Nanobody variants against a thioesterase superfamily protein

The target is a thioesterase superfamily protein from Candidatus Omnitrophota, possibly a single domain of it.

Target sequence: MDSHTIDIRVRYADTDQMGVVYYSNYLVWFEIARTEFFRAIGMEYKKIEEERCIYLPVVEVYCRYKKPAKYDDNIFITTKVKEIGDSKIIFEYEIKKEDRIITIGNTTHVFINKEGKLIPIPEDIKQKLK

Starting nanobody: QVQLVESGGGLVQAGGSLRLSCTASGRTSGIREWAWFRQAPGKERDRVSAINWAGGRTWYHDSVKGRFTISRDNAKNTVYLQMNSLKPEDTAVYYCAAMVLIDEEENAMKVYWGQGTQVTVSS

Backbone model:
């Protein structure tokens, strides 16, 4: 409910020639972690889009890279809801390696309908996120 | 603040080519990496390609390797994606992203996104 943790083994494909993970790769990891967070709270995002025509596009990403992730690291990503607004939500991601925080990230999403207009967060969804 | 404006999308037949452009304006001196992402209907947003600012190092998703080429023009604050040998599965909204250093002490970056440009590949 409050947070959800996944682990990822850093692959060669995620890294440059020096074995360091590209900055933009962290956004992929955030998306994976967020998807698993939704699953853990019983909210299947694909069904929300397909059945209710509700979409959560990302509009802002912030990331603090305290230490790099490298090839073959085993990292743990913890996702939580940082803020719930009327039509927006902010997730926070904490990435740890060997029990040390190496990265802290935030993604901001807005709720829109199929026409791209902002909508208030549906109450059933808001209750699951709280 | 950094604003990104994408262009170059459209409808193309399989086997064809398109070139996407994305130009940054505002406080662009902090850009450290460019990336292209794409999102097809009903699928997750996926990273297509990336290029770092200083080194010219490039990364490609396996599904596009050999067909797509990312490049940049630092003087114009512009990143390009040359897309050749297009396939129907490349159909998606393509988003430009810039990873911008906003706090050197904390090594904090903010990611700016373009509005997206539609690429449709007909069979």
């Amino acid at each position: 409910m409050d947070s959800h943790t996944i682990d990822i083994r850093v692959r060669y494909a995620d890294t440059d020639q020096m074995g360091v993970v590209y900055y933009s790769n962290y956004l992929v990891w955030f998306e994976i972690a967020r998807t698993e967070f939704f699953r853990a709270i019983g909210m299947e995002y694909k069904k929300i889009e397909e059945e209710r025509c509700i979409y959560l596009p990302v509009v802002e990403v912030y990331c603090r890279y305290k230490k790099p992730a490298k090839y073959d690291d085993n990292i743990f990503i913890t996702t939580k809801v940082k803020e719930i607004g009327d039509s927006k939500i902010i997730f926070e991601y904490e990435i740890k390696k060997e029990d040390r925080i190496i990265t802290i990230g935030n993604t901001t999403h807005v709720f829109i309908n199929k026409e791209g207009k902002l909508i208030p967060i549906p109450e059933d969804i808001k209750q699951k996120l709280k | 603040q950094v604003q990104l404006v994408e262009s170059g999308g459209g409808l193309v037949q399989a086997g064809g080519s398109l070139r996407l452009s994305c130009t940054a304006s505002g406080r662009t001196s902090g850009i450290r990496e460019w990336a292209w992402f794409r999102q097809a209907p009903g699928k997750e947003r996926d990273r297509v390609s990336a290029i770092n600012w200083a080194g010219g190092r490039t990364w490609y998703h396996d599904s596009v390797k050999g067909r797509f080429t990312i490049s940049r023009d630092n003087a114009k604050n512009t990143v390009y994606l040359q897309m050749n040998s297009l396939k129907p599965e490349d159909t998606a909204v393509y988003y430009c992203a810039a990873m911008v250093l906003i706090d050197e002490e904390e090594n904090a970056m903010k990611v700016y996104w373009g509005q997206g440009t539609q690429v449709t590949v007909s069979s």

Numbering is sequential along each chain, not by an antibody scheme. The site spans the target's loop and helical residues from Tyr12 to Glu31, and its strand from Glu60 to Tyr65. All structures and binding effects here are computed predictions, not measurements. Each variant is compared with the baseline, the best design so far.

Variant 1. The mutation p.Val111Ile enlarges a CDR3 residue that touches target Leu27 and Val61 and shares a backbone hydrogen bond with Val61. The variant ranks about the same and is not kept. Isoleucine preserves these contacts, while binder Met99 loses touch with Leu27. The extra carbon apparently fits without adding anything useful.

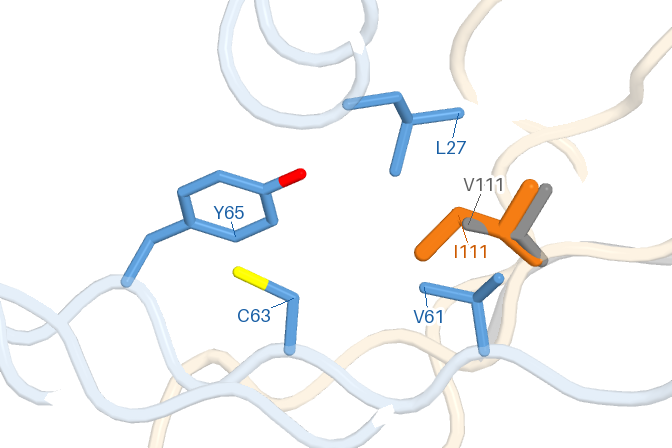
The p.Val111Ile mutation near target Leu27, Val61, Cys63 and Tyr65, with the old side chain gray, the new one orange and target residues blue. These views use one predicted model apiece and draw its polar contacts as dashes; some don't hold up in repeat predictions, and the text doesn't count them.

Variant 2. Here p.Ala35Asn in CDR1 accompanies p.Thr58Tyr in CDR2. Ala35 grazes target Ser24, and the Thr58 backbone hydrogen-bonds to target Tyr22. Predicted binding is essentially unchanged, so the baseline stays. Asn35 hydrogen-bonds to Ser24 and Tyr58 adds contact with target Gln17, but binder Phe37 and Met99 lose target Leu27. Gains and losses may cancel.

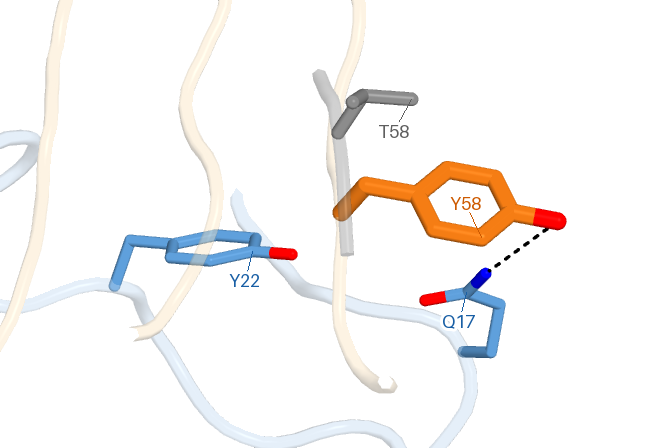
The p.Thr58Tyr mutation beside target Gln17 and Tyr22.

Variant 3. In CDR1, p.Glu33Asp shortens an acidic side chain that lies against target Tyr22 and Tyr23 and hydrogen-bonds to Ser24 and the Tyr23–Ser24 backbone. This is predicted to boost binding, and Asp33 enters the baseline. Aspartate keeps only the Tyr23 contact, so the contacts do not explain the gain. Perhaps burying glutamate's charge costs more than its hydrogen bonds repay.

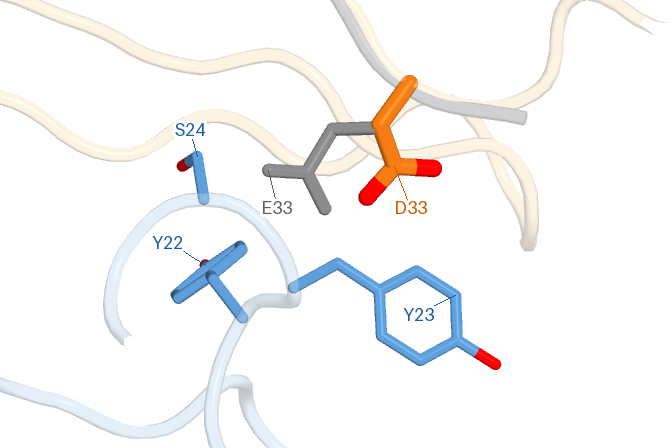
The p.Glu33Asp mutation beside target Tyr22, Tyr23 and Ser24.

Variant 4. The mutations p.Thr58Phe and p.Trp59Ile alter CDR2, where Thr58 bonds through its backbone to target Tyr22, and Trp59 rests on Tyr22 and hydrogen-bonds to the target's Ala13 backbone. The pair ranks far worse and is dropped. Phe58 finds no lasting partner, and Ile59 retains only the Tyr22 contact. Since variant 2 tolerates a ring at 58, losing the ring at 59 may matter more, though neither change is isolated.

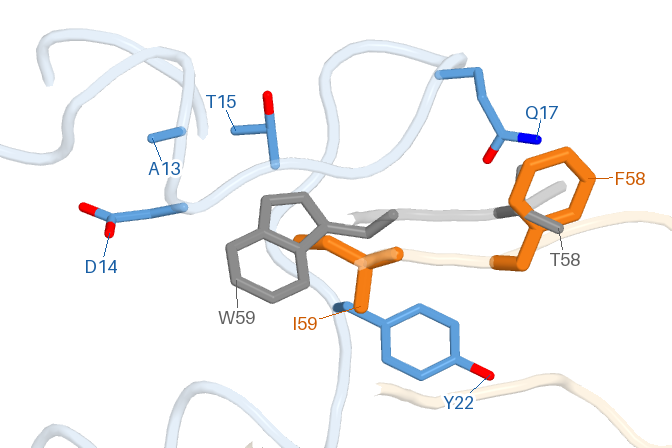
The p.Trp59Ile and p.Thr58Phe mutations near target Ala13, Asp14, Thr15, Gln17 and Tyr22.

Variant 5. With p.Asp33Arg, the small acid touching target Tyr23 becomes long and positive. The change is predicted to diminish binding greatly and is discarded. The nanobody can no longer be placed reliably on the target, suggesting that this position cannot take the bulk, the reversed charge or both.

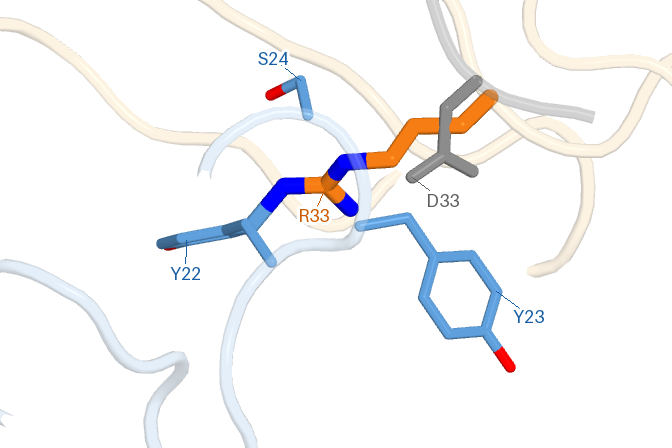
The p.Asp33Arg mutation with target Tyr22, Tyr23 and Ser24.

Variant 6. This variant combines p.Asn52Leu, at a CDR2 residue touching target Tyr22, with p.Val111Leu, at the contact with target Leu27 and Val61. It ranks far worse, and the baseline stands. Both leucines keep the old contacts, but binder Ala108 loses target Arg64 and binder Trp113 loses target Leu27, despite gains elsewhere. Leucine lacks valine's strand-favoring beta branch and may unsettle CDR3, although position 52 could equally be responsible.

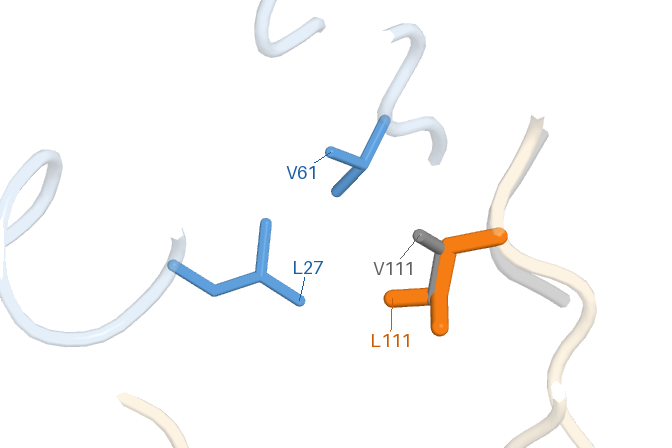
The p.Val111Leu mutation beside target Leu27 and Val61.

Variant 7. The reversion p.Asp33Glu, next to target Tyr23, is paired with p.Met99Leu in CDR3, where methionine touches target Tyr23, Ser24 and Tyr65. The ranking hardly moves, and neither is adopted. Glu33 recovers its hydrogen bonds, while Leu99 touches only Tyr23 and Ser24. Because glutamate alone ranks below aspartate, leucine may be compensating.

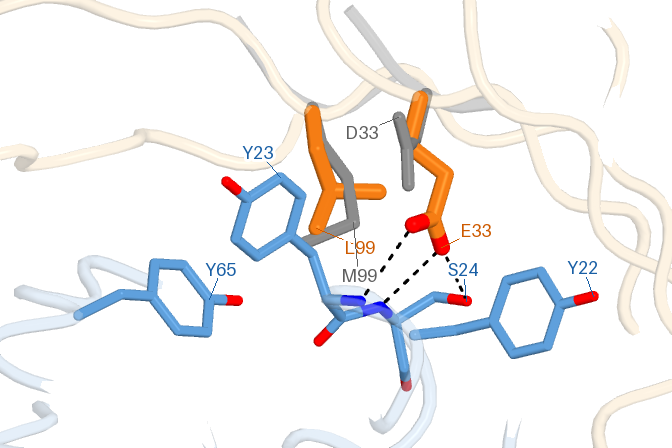
The p.Met99Leu and p.Asp33Glu mutations near target Tyr22, Tyr23, Ser24 and Tyr65.

Variant 8. The mutation p.Asn107Asp puts a charge on a CDR3 residue that lies against target Tyr65 and hydrogen-bonds to its backbone through both main chain and side chain. It is predicted to diminish binding sharply and is not kept. No dependable binding arrangement emerges. Aspartate has asparagine's shape but no side-chain hydrogen to donate, which probably leaves a charge poorly matched to the target backbone.

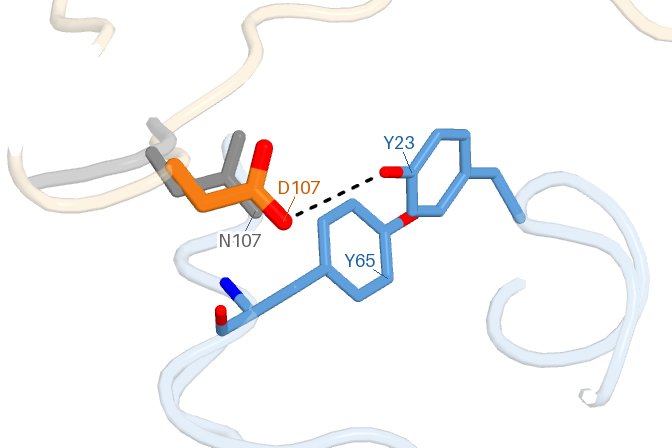
The p.Asn107Asp mutation with target Tyr23 and Tyr65.

Variant 9. Here p.Asn52Asp changes a neighbor of target Tyr22, and p.Asn107Pro changes the hydrogen-bonding partner of target Tyr65. The variant ranks far worse and is set aside. The modelled complex is again uncertain. Proline lacks both the side-chain amide and a backbone NH, so it plausibly breaks the pairing with Tyr65, but the new charge at 52 may contribute.

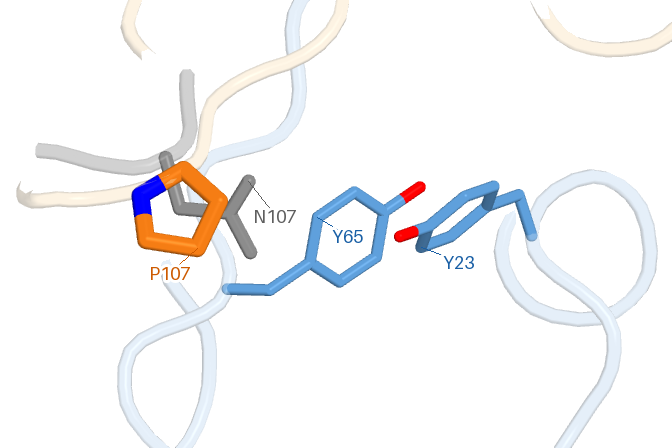
The p.Asn107Pro mutation with target Tyr23 and Tyr65.

Variant 10. The mutations p.Asp33Leu and p.Met99Gln replace two residues touching target Tyr23, with Met99 also meeting Ser24 and Tyr65. Together they are predicted to diminish binding greatly, leaving the baseline in place. There is no trustworthy complex to inspect. Making 33 hydrophobic and 99 polar may reverse what each spot prefers, though either change could suffice.

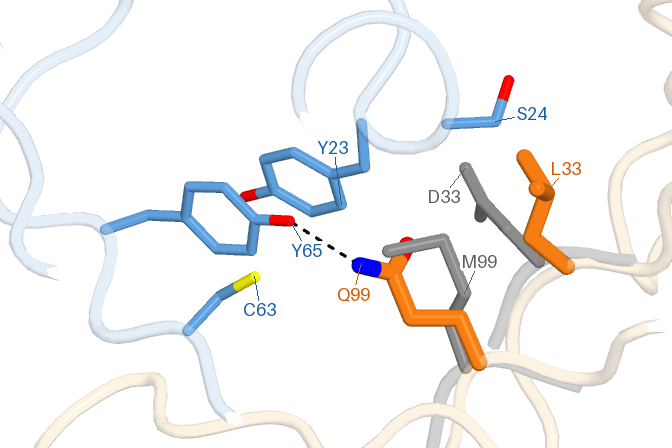
The p.Met99Gln and p.Asp33Leu mutations with target Tyr23, Ser24, Cys63 and Tyr65.

Variant 11. This variant joins p.Thr58Ser, at the backbone bond to target Tyr22, with p.Met99Leu, against target Tyr23, Ser24 and Tyr65. It ranks better, and both mutations join the baseline. Ser58 only brushes Tyr22 and Leu99 gives up Tyr65, but binder Arg57 gains hydrogen bonds to target Tyr12 and the Thr15 backbone. A smaller neighbor may let Arg57 settle in, and variant 7 hints that leucine also helps.

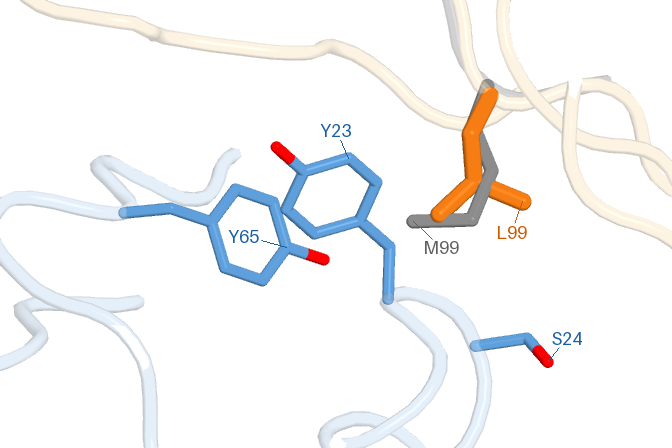
The p.Met99Leu mutation near target Tyr23, Ser24 and Tyr65.

Variant 12. In CDR3, p.Ile102Val trims a side chain resting on target Tyr62. Predicted binding stays about level, and Ile102 is retained. Valine scarcely reaches the ring, which suggests that this contact contributes little.

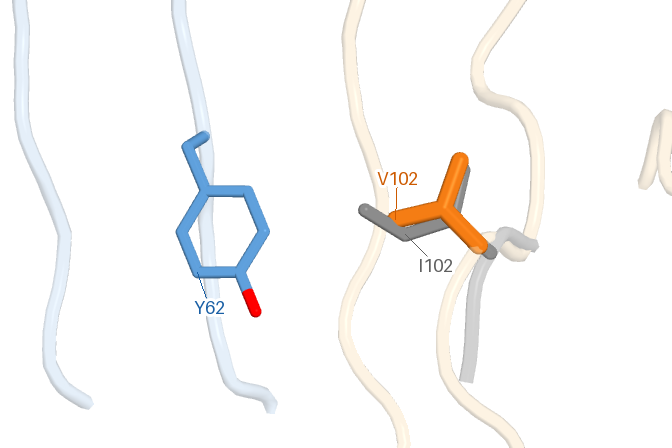
The p.Ile102Val mutation beside target Tyr62.

Variant 13. Tyrosines arrive through p.Arg57Tyr and p.Leu99Tyr. Arg57 hydrogen-bonds to target Tyr12, Thr15, Asp16 and Tyr22, while Leu99 touches target Tyr23 and Ser24. The variant ranks far worse and is dropped. Tyr57 lies against target Asp16 and Gln17 without those hydrogen bonds. Tyr99 reaches target Leu27, but binder Asn107 loses a hydrogen bond to Tyr23. Losing arginine's polar network is a likely cost, though Tyr99 may share the blame.

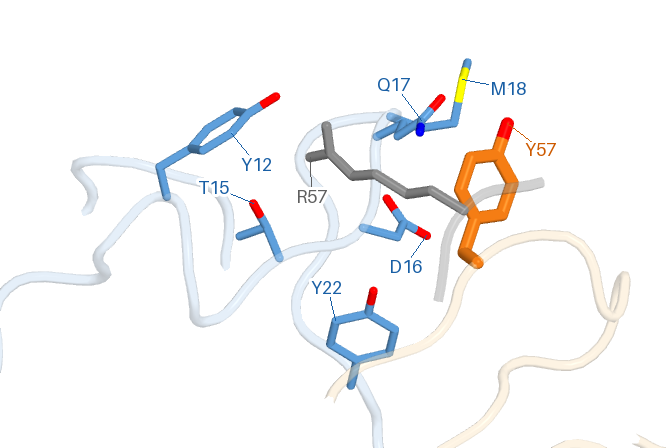
The p.Arg57Tyr mutation near target Tyr12, Thr15, Asp16, Gln17, Met18 and Tyr22.

Variant 14. The mutation p.Trp59Tyr is paired with p.Leu99Phe. Trp59 touches target Tyr22 and hydrogen-bonds to Ala13 and Asp14, while Leu99 meets target Tyr23 and Ser24. The combination is predicted to boost binding and becomes the baseline. Tyr59 stays against Tyr22 and trades the old hydrogen bonds for a backbone bond to it. Phe99 extends to target Leu27, perhaps filling this largely hydrophobic patch better, though the two effects are not separated.

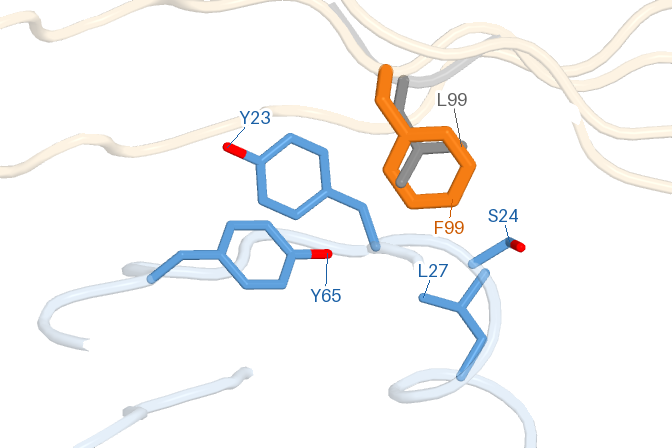
The p.Leu99Phe mutation near target Tyr23, Ser24, Leu27 and Tyr65.

Variant 15. Here p.Gly55His changes a CDR2 residue whose backbone hydrogen-bonds to target Gln17, and p.Phe99Leu removes the ring touching target Tyr23, Ser24 and Leu27. The variant ranks far worse and is not kept. His55 makes no persistent contact and Leu99 misses Leu27. Binder Asn52 also loses its hydrogen bond to target Asp16, and binder Arg57 leaves target Tyr12. Leucine serves in an earlier baseline, so distortion of CDR2 without its flexible glycine may be the larger cost.

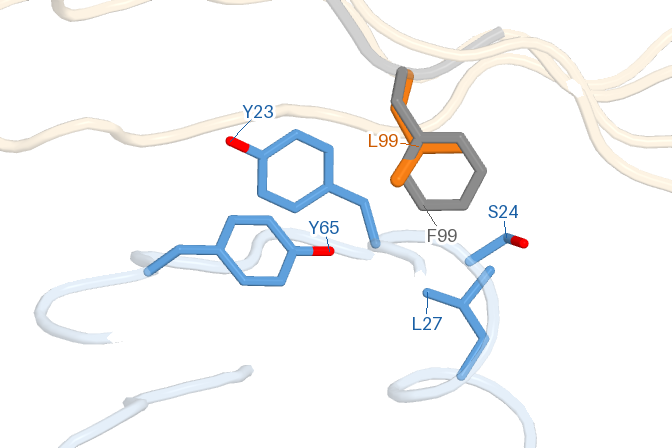
The p.Phe99Leu mutation near target Tyr23, Ser24, Leu27 and Tyr65.

Variant 16. The mutation p.Phe99Tyr adds a hydroxyl to the ring contacting target Tyr23, Ser24 and Leu27. It is predicted to diminish binding greatly, so Phe99 stays. Both Tyr99 and binder Val111 lose contact with Leu27. The hydroxyl probably crowds the patch or is buried without a partner, which may also contribute to the result of variant 13.

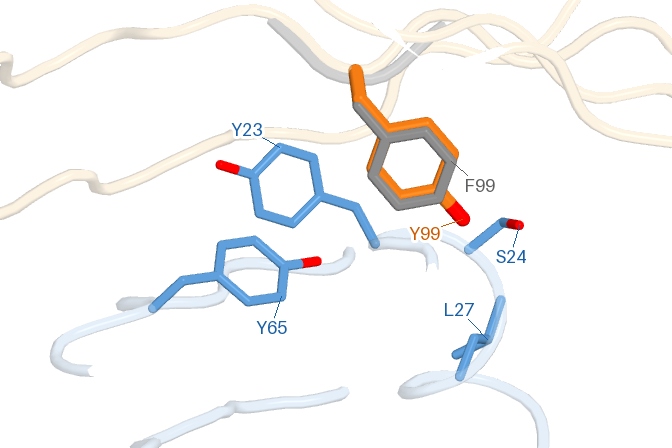
The p.Phe99Tyr mutation near target Tyr23, Ser24, Leu27 and Tyr65.

The best design overall is variant 14, carrying p.Glu33Asp, p.Thr58Ser, p.Trp59Tyr and p.Met99Phe relative to the start. It ranks far better than the starting nanobody, and its interface is predicted with confidence.

Final sequence: QVQLVESGGGLVQAGGSLRLSCTASGRTSGIRDWAWFRQAPGKERDRVSAINWAGGRSYYHDSVKGRFTISRDNAKNTVYLQMNSLKPEDTAVYYCAAFVLIDEEENAMKVYWGQGTQVTVSS

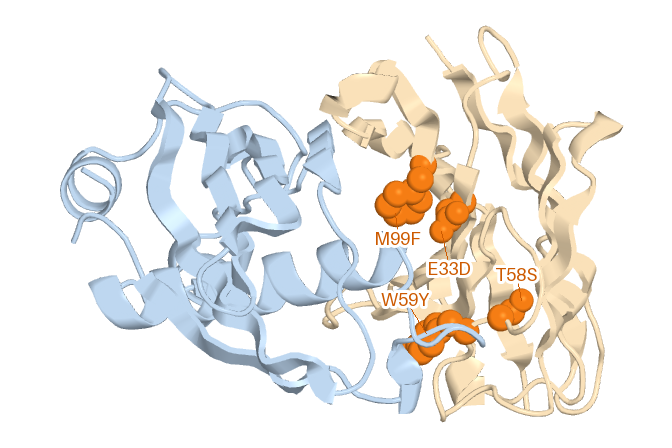
The final complex, with the target pale blue, the binder pale orange and side chains that differ from the start as orange spheres.

The predictions favor a binder whose CDR3 pairs with the target strand, with binder Asn107, Met109 and Val111 forming backbone hydrogen bonds to target Tyr65, Cys63 and Val61. Position 107 favors its neutral amide, and 111 accepts beta-branched valine or isoleucine. Binder Glu106 and Lys110 add salt bridges to target Arg64 and Glu60, though neither is varied here.

Around target Tyr23, Ser24 and Leu27, the predictions favor a nonpolar side chain at binder position 99, phenylalanine in the best design, and a short acid at 33. Along the target's Tyr12–Tyr22 stretch, they favor retaining binder Gly55 and Arg57 and an aromatic ring at 59, although this evidence comes from paired mutations.

The clearest changes to avoid are Arg33, Asp107 and Tyr99, each of which alone ranks far worse. Extra hydrogen bonds are no guarantee of better predicted binding, as the preference for aspartate over glutamate at 33 shows.